Engineer: How does a helical binder grip a site that scatters leucines and valine among charged side chains? The target is the PTS IIA-like nitrogen-regulatory protein PtsN from Pacificimonas.

Target: MGGTREMRGVSPEALLCEGCVLARLQVADSRGLMARLAEPLSRSSGFAAPLIAERLIERERVGTTALGGGTAIPHARLPGLRARTTVFATLARPLDMAALDGEPVDAVFGLISPEDAGADHLKALAAISRFFRDKDLLRRLRGADSNDALLALLCHAGWSEAA

Starting minibinder: DDDDDDDEEERMEFIIETMALIDIMIARARRGGGRPRRGIRSAFRALIRLYRAFLKSSSPEERERIKRRLDDLYRALQ

Here is the predicted structure of the unmutated complex.
């Protein structure tokens, strides 16, 4: 991705907040992944982590949220949630999430949205899809060994939120 | 190299649109719009089959045919 927008250094802030990145997350299965993602989502949203994890698991059971290329967007809608909340994580070992291209997942962008979000939910999914298309950024994110390194890469990337 | 990037971009866009369609179907089922839960699972399996066929497709004609079947599935679930 050579053509980074020349003026915008701000992008992940619209999709991510401080404390919403997890580098080298260790999980044994999809259920464990959702429980770990639910922790920062709980802190940001005020909803109980077990409820968030349950909704993420329920959505994943309807059909995989793996996008291919080792990426996934675990997501769910929560009644009563006022604003979308996100988390980004890389996994220490790739996890089989039944991706349609057969590739195990090692980078996830988690999302919870208000039940009545409508277009905002779709816009968030689309923005995350565009985020995962930046192969150079993804490679560097996969190489980050700490939450601080991961966050710094996300903040520096010039990635557009205008999705 | 270029072919792989374009194919991956196209696949990801297809997956996102498919997920959004699934989310819409779940929302409709919750509103009691008369759509059975079994219909949602069948629709998802059909979407998975269409997605895998899309990934294996090497021709624009085949890809367009698959997209048309996705449109038919969406209309059938209205």
């Amino acid at each position: 991705m050579g053509g980074t927008r020349e003026m915008r250094g701000v992008s992940p802030e619209a999709l991510l907040c401080e404390g919403c990145v997890l580098a080298r997350l260790q999980v044994a299965d999809s259920r464990g992944l959702m429980a770990r993602l639910a922790e920062p989502l709980s802190r940001s949203s005020g909803f109980a982590a077990p409820l968030i994890a349950e909704r993420l698991i329920e959505r994943e059971r309807v059909g995989t949220t793996a996008l291919g290329g080792g990426t996934a967007i675990p997501h769910a809608r929560l009644p009563g949630l006022r604003a979308r909340t996100t988390v980004f994580a890389t996994l220490a070992r790739p996890l089989d999430m039944a991706a349609l291209d057969g590739e195990p997942v090692d980078a996830v962008f988690g999302l919870i949205s208000p039940e009545d979000a409508g277009a905002d939910h779709l816009k968030a999914l689309a923005a995350i899809s565009r985020f995962f298309r930046d192969k150079d950024l993804l490679r560097r994110l996969r190489g980050a060994d700490s939450n601080d390194a991961l966050l710094a890469l996300l903040c520096h990337a010039g990635w557009s939120e205008a999705a | 190299d270029d072919d792989d990037d374009d194919d991956e971009e196209e696949r990801m866009e297809f997956i996102i649109e498919t997920m959004a369609l699934i989310d819409i179907m779940i929302a409709r089922a919750r509103r009691g719009g008369g759509r059975p839960r079994r219909g949602i699972r069948s629709a998802f399996r059909a979407l998975i089959r269409l997605y895998r066929a899309f990934l294996k497709s090497s021709s624009p004609e085949e890809r367009e045919r698959i997209k048309r079947r996705l449109d038919d599935l969406y209309r059938a679930l209205q």

Analyst: It has to cover greasy patches while accommodating the charges. All structures and binding effects here are computed, not measured. Each trial replaces binder residues in the reference, the best design so far.

Engineer: Explain how Asp5 to Asn, Ile15 to Asn, Ile26 to Ala and Arg30 to Glu change binding.

Analyst: They erode predicted binding, leaving no reliable pose. In the reference, these positions meet target Lys135, Leu67, Val62 and Arg55, respectively. Lost hydrophobic contact may outweigh removing the like-charge pairing with Arg55.

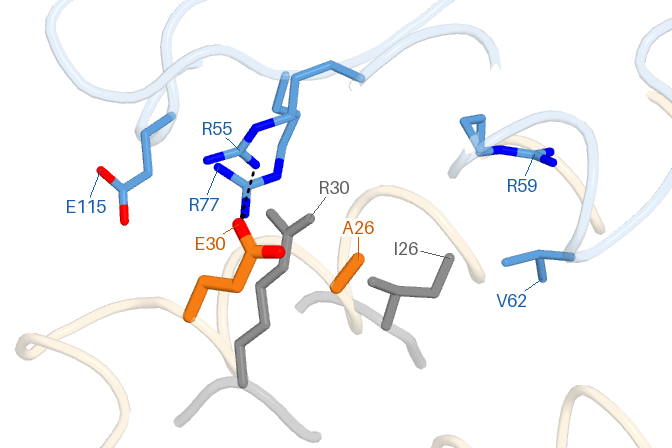
Arg30 to Glu and Ile26 to Ala near target Arg55 and Val62, with old side chains gray, new ones orange and target residues blue. The close-ups each come from a single predicted structure, whose polar contacts are dashed; only those that persist from model to model count as bonds in the text.

Engineer: Do Glu9 to Ala, Ile15 to His, Asp23 to Asn and Ile48 to Val leave binding intact?

Analyst: No, they impair predicted binding, and placement becomes uncertain. Glu9 and Asp23 form salt bridges with target Arg133 and Arg59, which neutral replacements cannot keep.

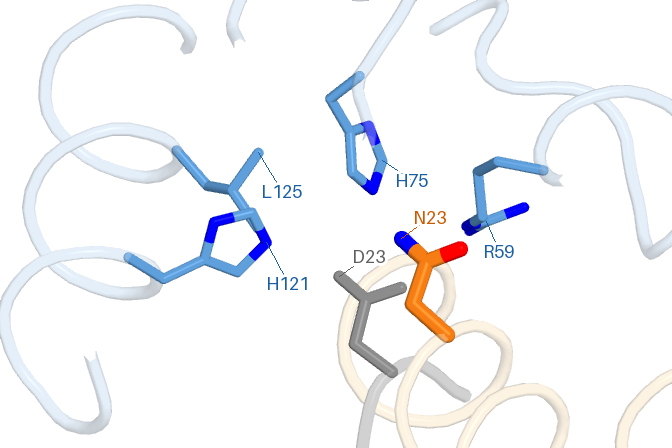
Asp23 to Asn, overlaid on the earlier pose, near target Arg59, His75 and His121.

Engineer: What's the outcome of Asp5 to Tyr with Ile16 to His?

Analyst: A predicted reduction, without a dependable pose. Asp5 gives up its salt bridge, while polar histidine may suit Ile16's seat against target Leu67, Leu125 and Ser129 poorly.

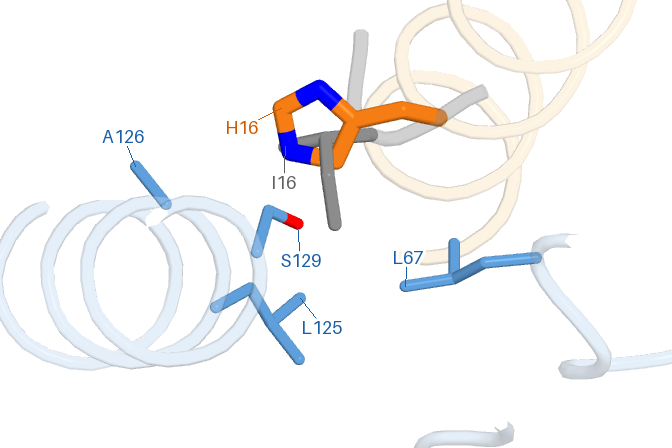
Ile16 to His near target Leu67, Leu125 and Ser129.

Engineer: Tell me whether Met12 to Lys, Glu13 to Asp, Ile22 to Gly and Asp23 to Glu affect binding.

Analyst: They seem to: predicted binding weakens and the pose is unresolved. Glycine removes the side chain touching target Arg59, and changing the acids' lengths could misalign their salt bridges to target Arg133 and Arg59.

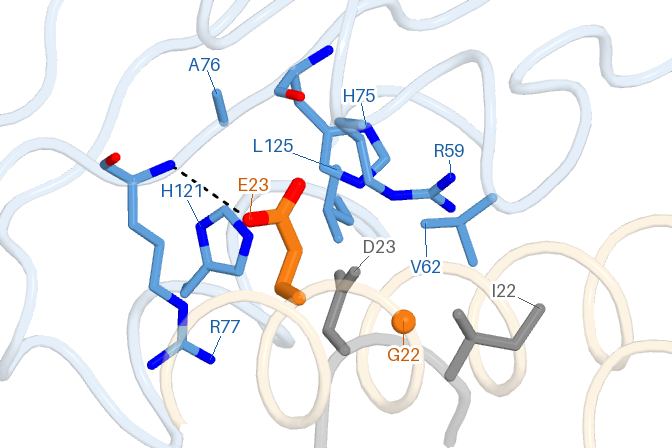
Asp23 to Glu and Ile22 to Gly near target Arg59, His75 and His121.

Engineer: Claim: Glu9 to Gln, Ile16 to Trp, Met19 to His and Tyr51 to Trp make a better binder. Agree?

Analyst: Disagree; it is predicted to bind worse, with no trustworthy placement. Flexible Met19 lies against target Thr65, Leu67 and His75, and rigid rings at 16 and 19 may crowd that surface.

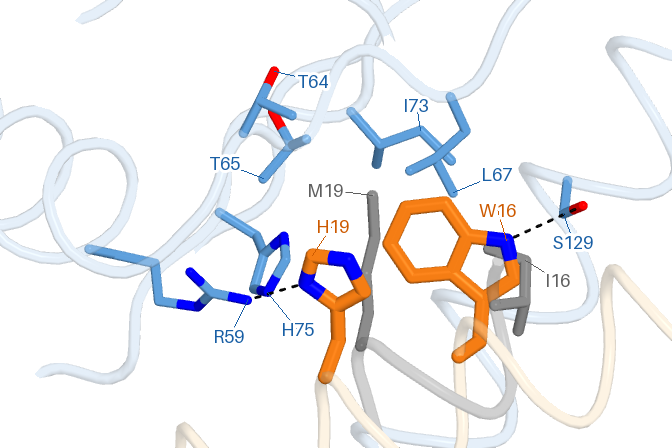
Met19 to His and Ile16 to Trp near target Thr65, Leu67 and His75.

Engineer: What's the verdict on Ile26 to Trp?

Analyst: Neutral in the prediction. Tryptophan keeps isoleucine's contact with target Val62 and reaches Glu58, so there is room but no evident reward.

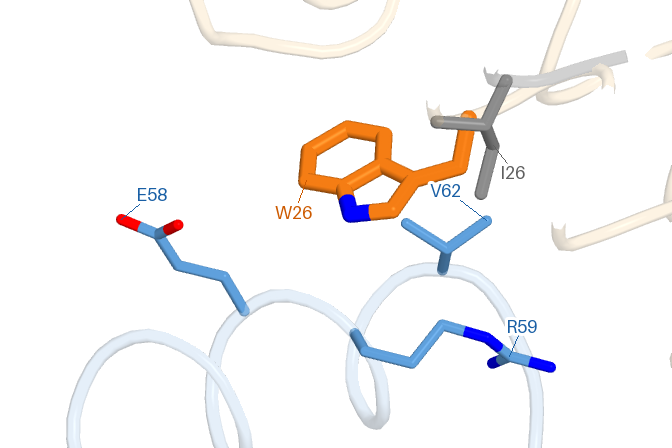
Ile26 to Trp near target Glu58, Arg59 and Val62.

Engineer: How do Asp5 to Tyr, Glu8 to Asp, Tyr51 to His and Arg52 to Lys change binding?

Analyst: They leave predicted binding about as is. Salt bridges to target Lys135 and contact with target Leu100 disappear, suggesting these are dispensable here. This also points toward Ile16 to His as the earlier problem beside Tyr5.

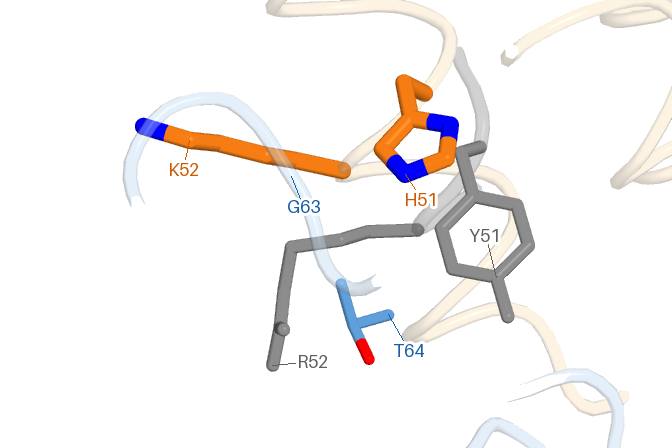
Tyr51 to His and Arg52 to Lys near target Gly63 and Thr64, with the old binder overlaid on the new pose.

Engineer: Do Leu21 to Ile and Gly39 to Glu leave binding intact?

Analyst: Yes, and they improve it in the model, becoming the reference. Neither position holds a target contact before or after. Binder Ile15 gains target Leu100, so the effect may be indirect.

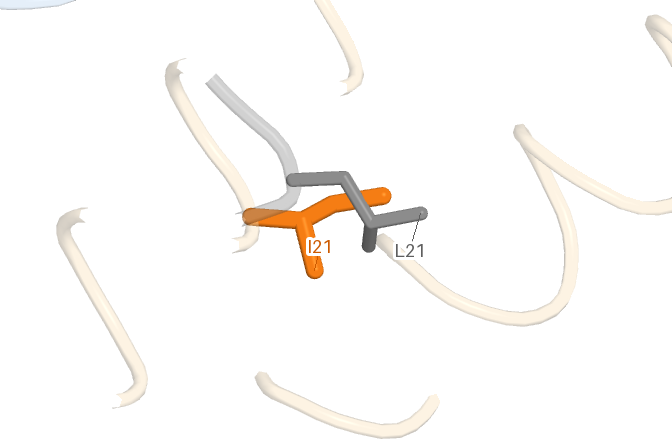
Leu21 to Ile, with no target residue close enough to draw.

Engineer: What's the outcome of Ala20 to Gly?

Analyst: A predicted reduction, with the pose now doubtful. Alanine only grazes target Leu122 and Leu125; glycine removes that methyl and may loosen the first helix.

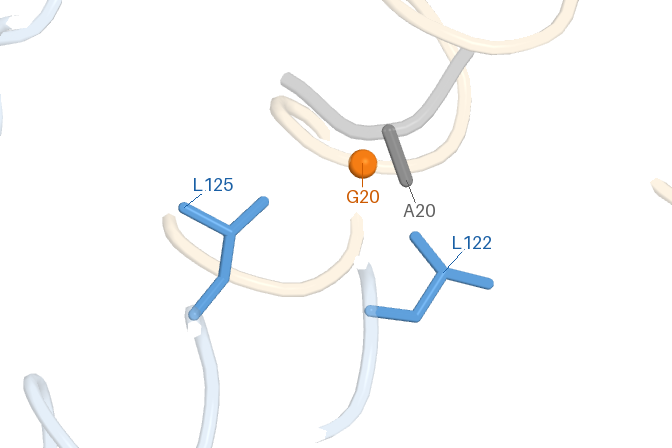
Ala20 to Gly near target Leu122 and Leu125.

Engineer: Do Ile15 to Val, Ala27 to Ile, Leu55 to Lys and Ser57 to Ala affect binding?

Analyst: They seem to: predicted binding improves greatly, and this becomes the reference. Ile27 rests against target Arg77 and Glu115, where alanine hardly reached. Val15 keeps target Leu67; positions 15 and 55 release target Leu100, while binder Phe14 picks it up. Position 57 stays clear of the target. No single replacement can take the credit.

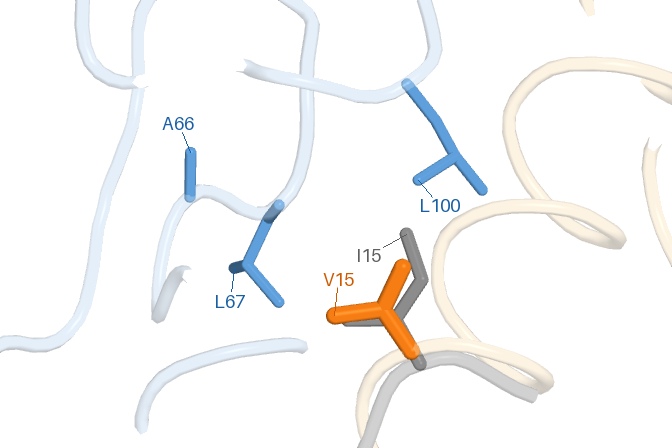
Ile15 to Val near target Ala66, Leu67 and Leu100.

Engineer: Claim: Ile26 to Ala with Arg41 to Trp beats the reference. Agree?

Analyst: Disagree; it is predicted to bind far worse. Both positions let go of target Val62, and binder Arg37 loses its salt bridge to target Glu58. Covering that valine probably matters.

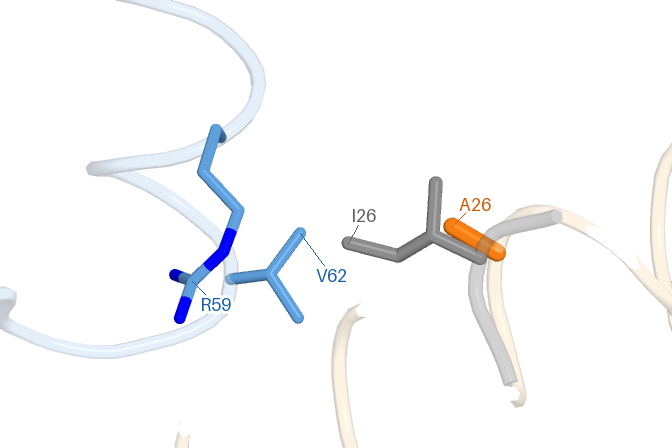
Ile26 to Ala near target Arg59 and Val62.

Engineer: What's the verdict on Ile26 to Leu?

Analyst: Favourable: predicted binding improves, making this the reference. Leucine keeps target Val62 and adds Glu58 and Arg59. Since tryptophan brought no gain earlier, shape seems to matter more than bulk.

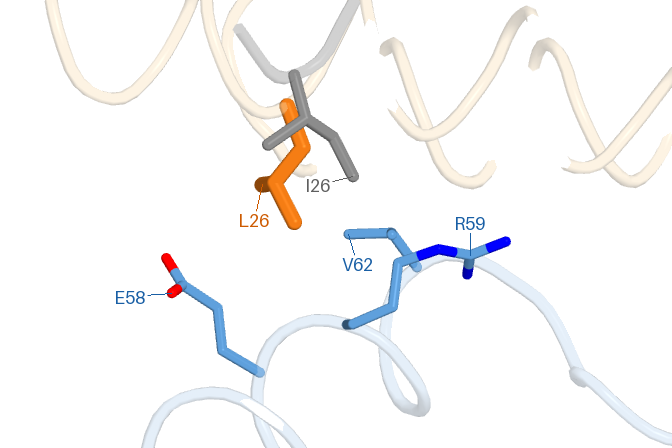
Ile26 to Leu near target Glu58, Arg59 and Val62.

Engineer: Explain how Glu17 to Arg changes binding.

Analyst: It erodes predicted binding, although neither residue steadily touches the target. Binder Phe14 loses target Leu100 and binder Arg41 nears the like-charged target Arg61, but the link is unclear.

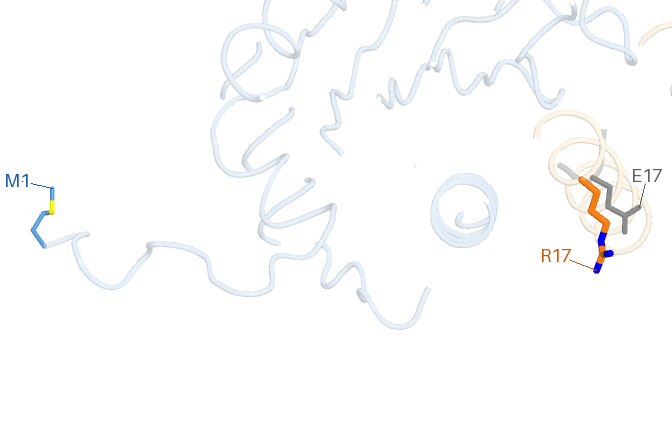
Glu17 to Arg with target Met1.

Engineer: Do Met19 to Asn and Asp71 to Glu leave binding intact?

Analyst: No, they severely impair predicted binding. Asn19 keeps target His75 and hydrogen-bonds to Arg59 but loses Thr65, while binder Arg11 and Phe14 shed contacts. Position 71 stays off the interface, so losing methionine's nonpolar reach is the likelier cause.

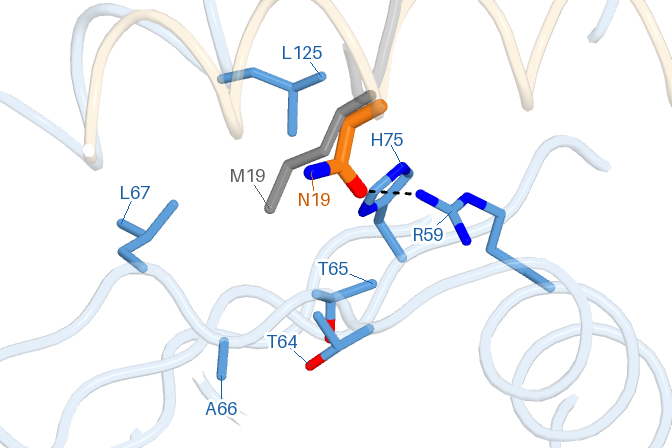
Met19 to Asn near target Arg59, Thr65 and His75.

Engineer: What's the outcome of Arg31 to Tyr?

Analyst: A predicted reduction. The salt bridge to target Glu115 becomes a hydrogen bond and ring contact, and binder Arg37's bridge to target Glu58 goes too. Positive charge appears to suit this spot better.

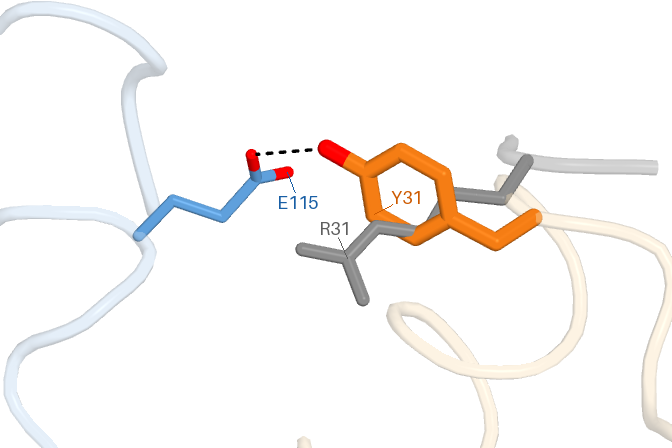
Arg31 to Tyr beside target Glu115.

Engineer: Tell me whether Ile16 to Val affects binding.

Analyst: It doesn't appear to in the prediction, so Ile16 stays. Valine keeps target Leu125 but loses Leu67 and Ser129; a smaller aliphatic group apparently suffices.

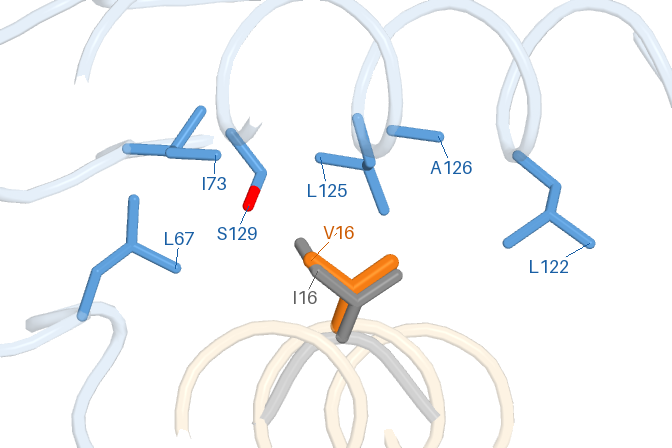
Ile16 to Val near target Leu67, Leu125 and Ser129.

Engineer: Claim: Phe14 to Ile, Ile22 to Glu, Ile27 to Val and Arg37 to Lys improve on the reference. Agree?

Analyst: Disagree; predicted binding is far worse. Glu22 gains a salt bridge to target Arg59, but Ile14 loses target Leu100, Val27 scarcely reaches target Arg77 and Glu115, and Lys37 leaves target Glu58 and Val62. The new bridge apparently cannot cover those losses.

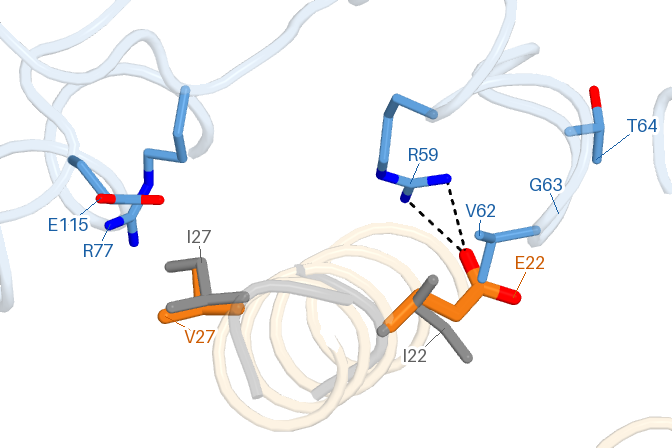
Ile22 to Glu and Ile27 to Val near target Arg59, Val62, Arg77 and Glu115.

Engineer: What's the verdict on Ile16 to Phe, Ala20 to Lys, Leu26 to Gln and Arg52 to Met?

Analyst: Unfavourable, with much weaker predicted binding. Phe16 trades target Leu67 for Ala126, Lys20 presses against target Leu122, and Gln26 hydrogen-bonds to target Glu58's backbone but abandons Val62. Position 52 still just brushes target Leu100. Poorer hydrophobic fit is plausible, though no replacement is isolated.

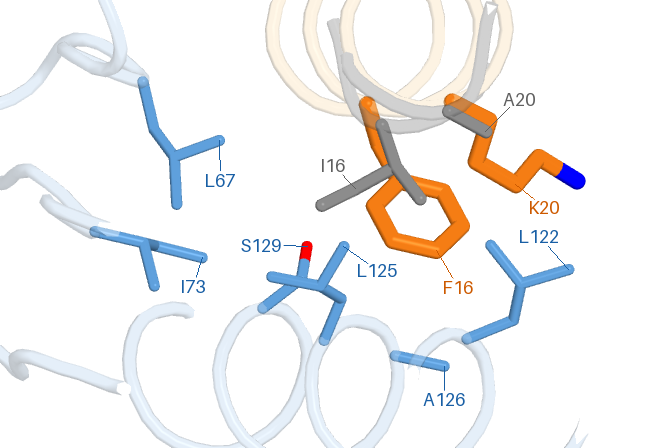
Ile16 to Phe and Ala20 to Lys near target Leu67, Leu122 and Leu125.

Engineer: Which design comes out best?

Analyst: The one carrying Ile15 to Val, Leu21 to Ile, Ile26 to Leu, Ala27 to Ile, Gly39 to Glu, Leu55 to Lys and Ser57 to Ala. It is predicted to bind far better than the start, with a confident interface.

Final sequence: DDDDDDDEEERMEFVIETMAIIDIMLIRARRGGGRPRREIRSAFRALIRLYRAFKKASSPEERERIKRRLDDLYRALQ

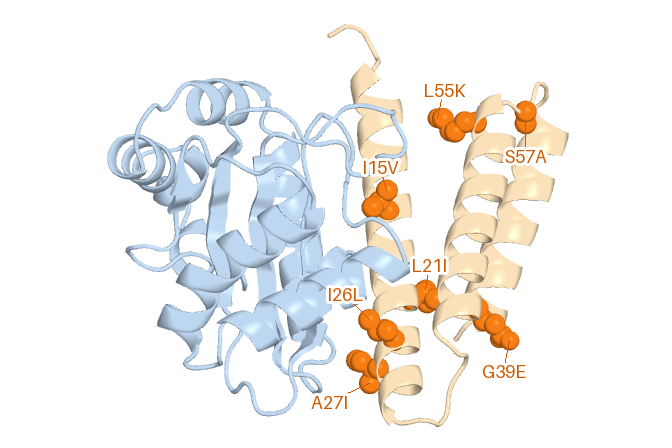
The final complex, target pale blue and binder pale orange, with side chains changed from the start as orange spheres.

Engineer: What does this target want from a binder?

Analyst: The predictions favor a largely nonpolar face on the first helix: Val15 and Ile or Val at 16 along target Leu67 and Leu125, Met19 against target Thr65 and His75, and Leu26 over target Val62. The best design also sets Phe14 against target Leu100 and Ile27 against target Arg77 and Glu115.

Around that face, they favor matched charges: Asp23 with target Arg59, also hydrogen-bonding to His75 and His121, Arg31 with target Glu115, and probably Arg37 with target Glu58. The bridges to target Lys135 look less important.

They disfavor glycine at 20, arginine at 17 and tyrosine at 31. On the less certain evidence of combined replacements, they also argue against rings at 16, polar residues at 15 or 19, and uncovering target Val62.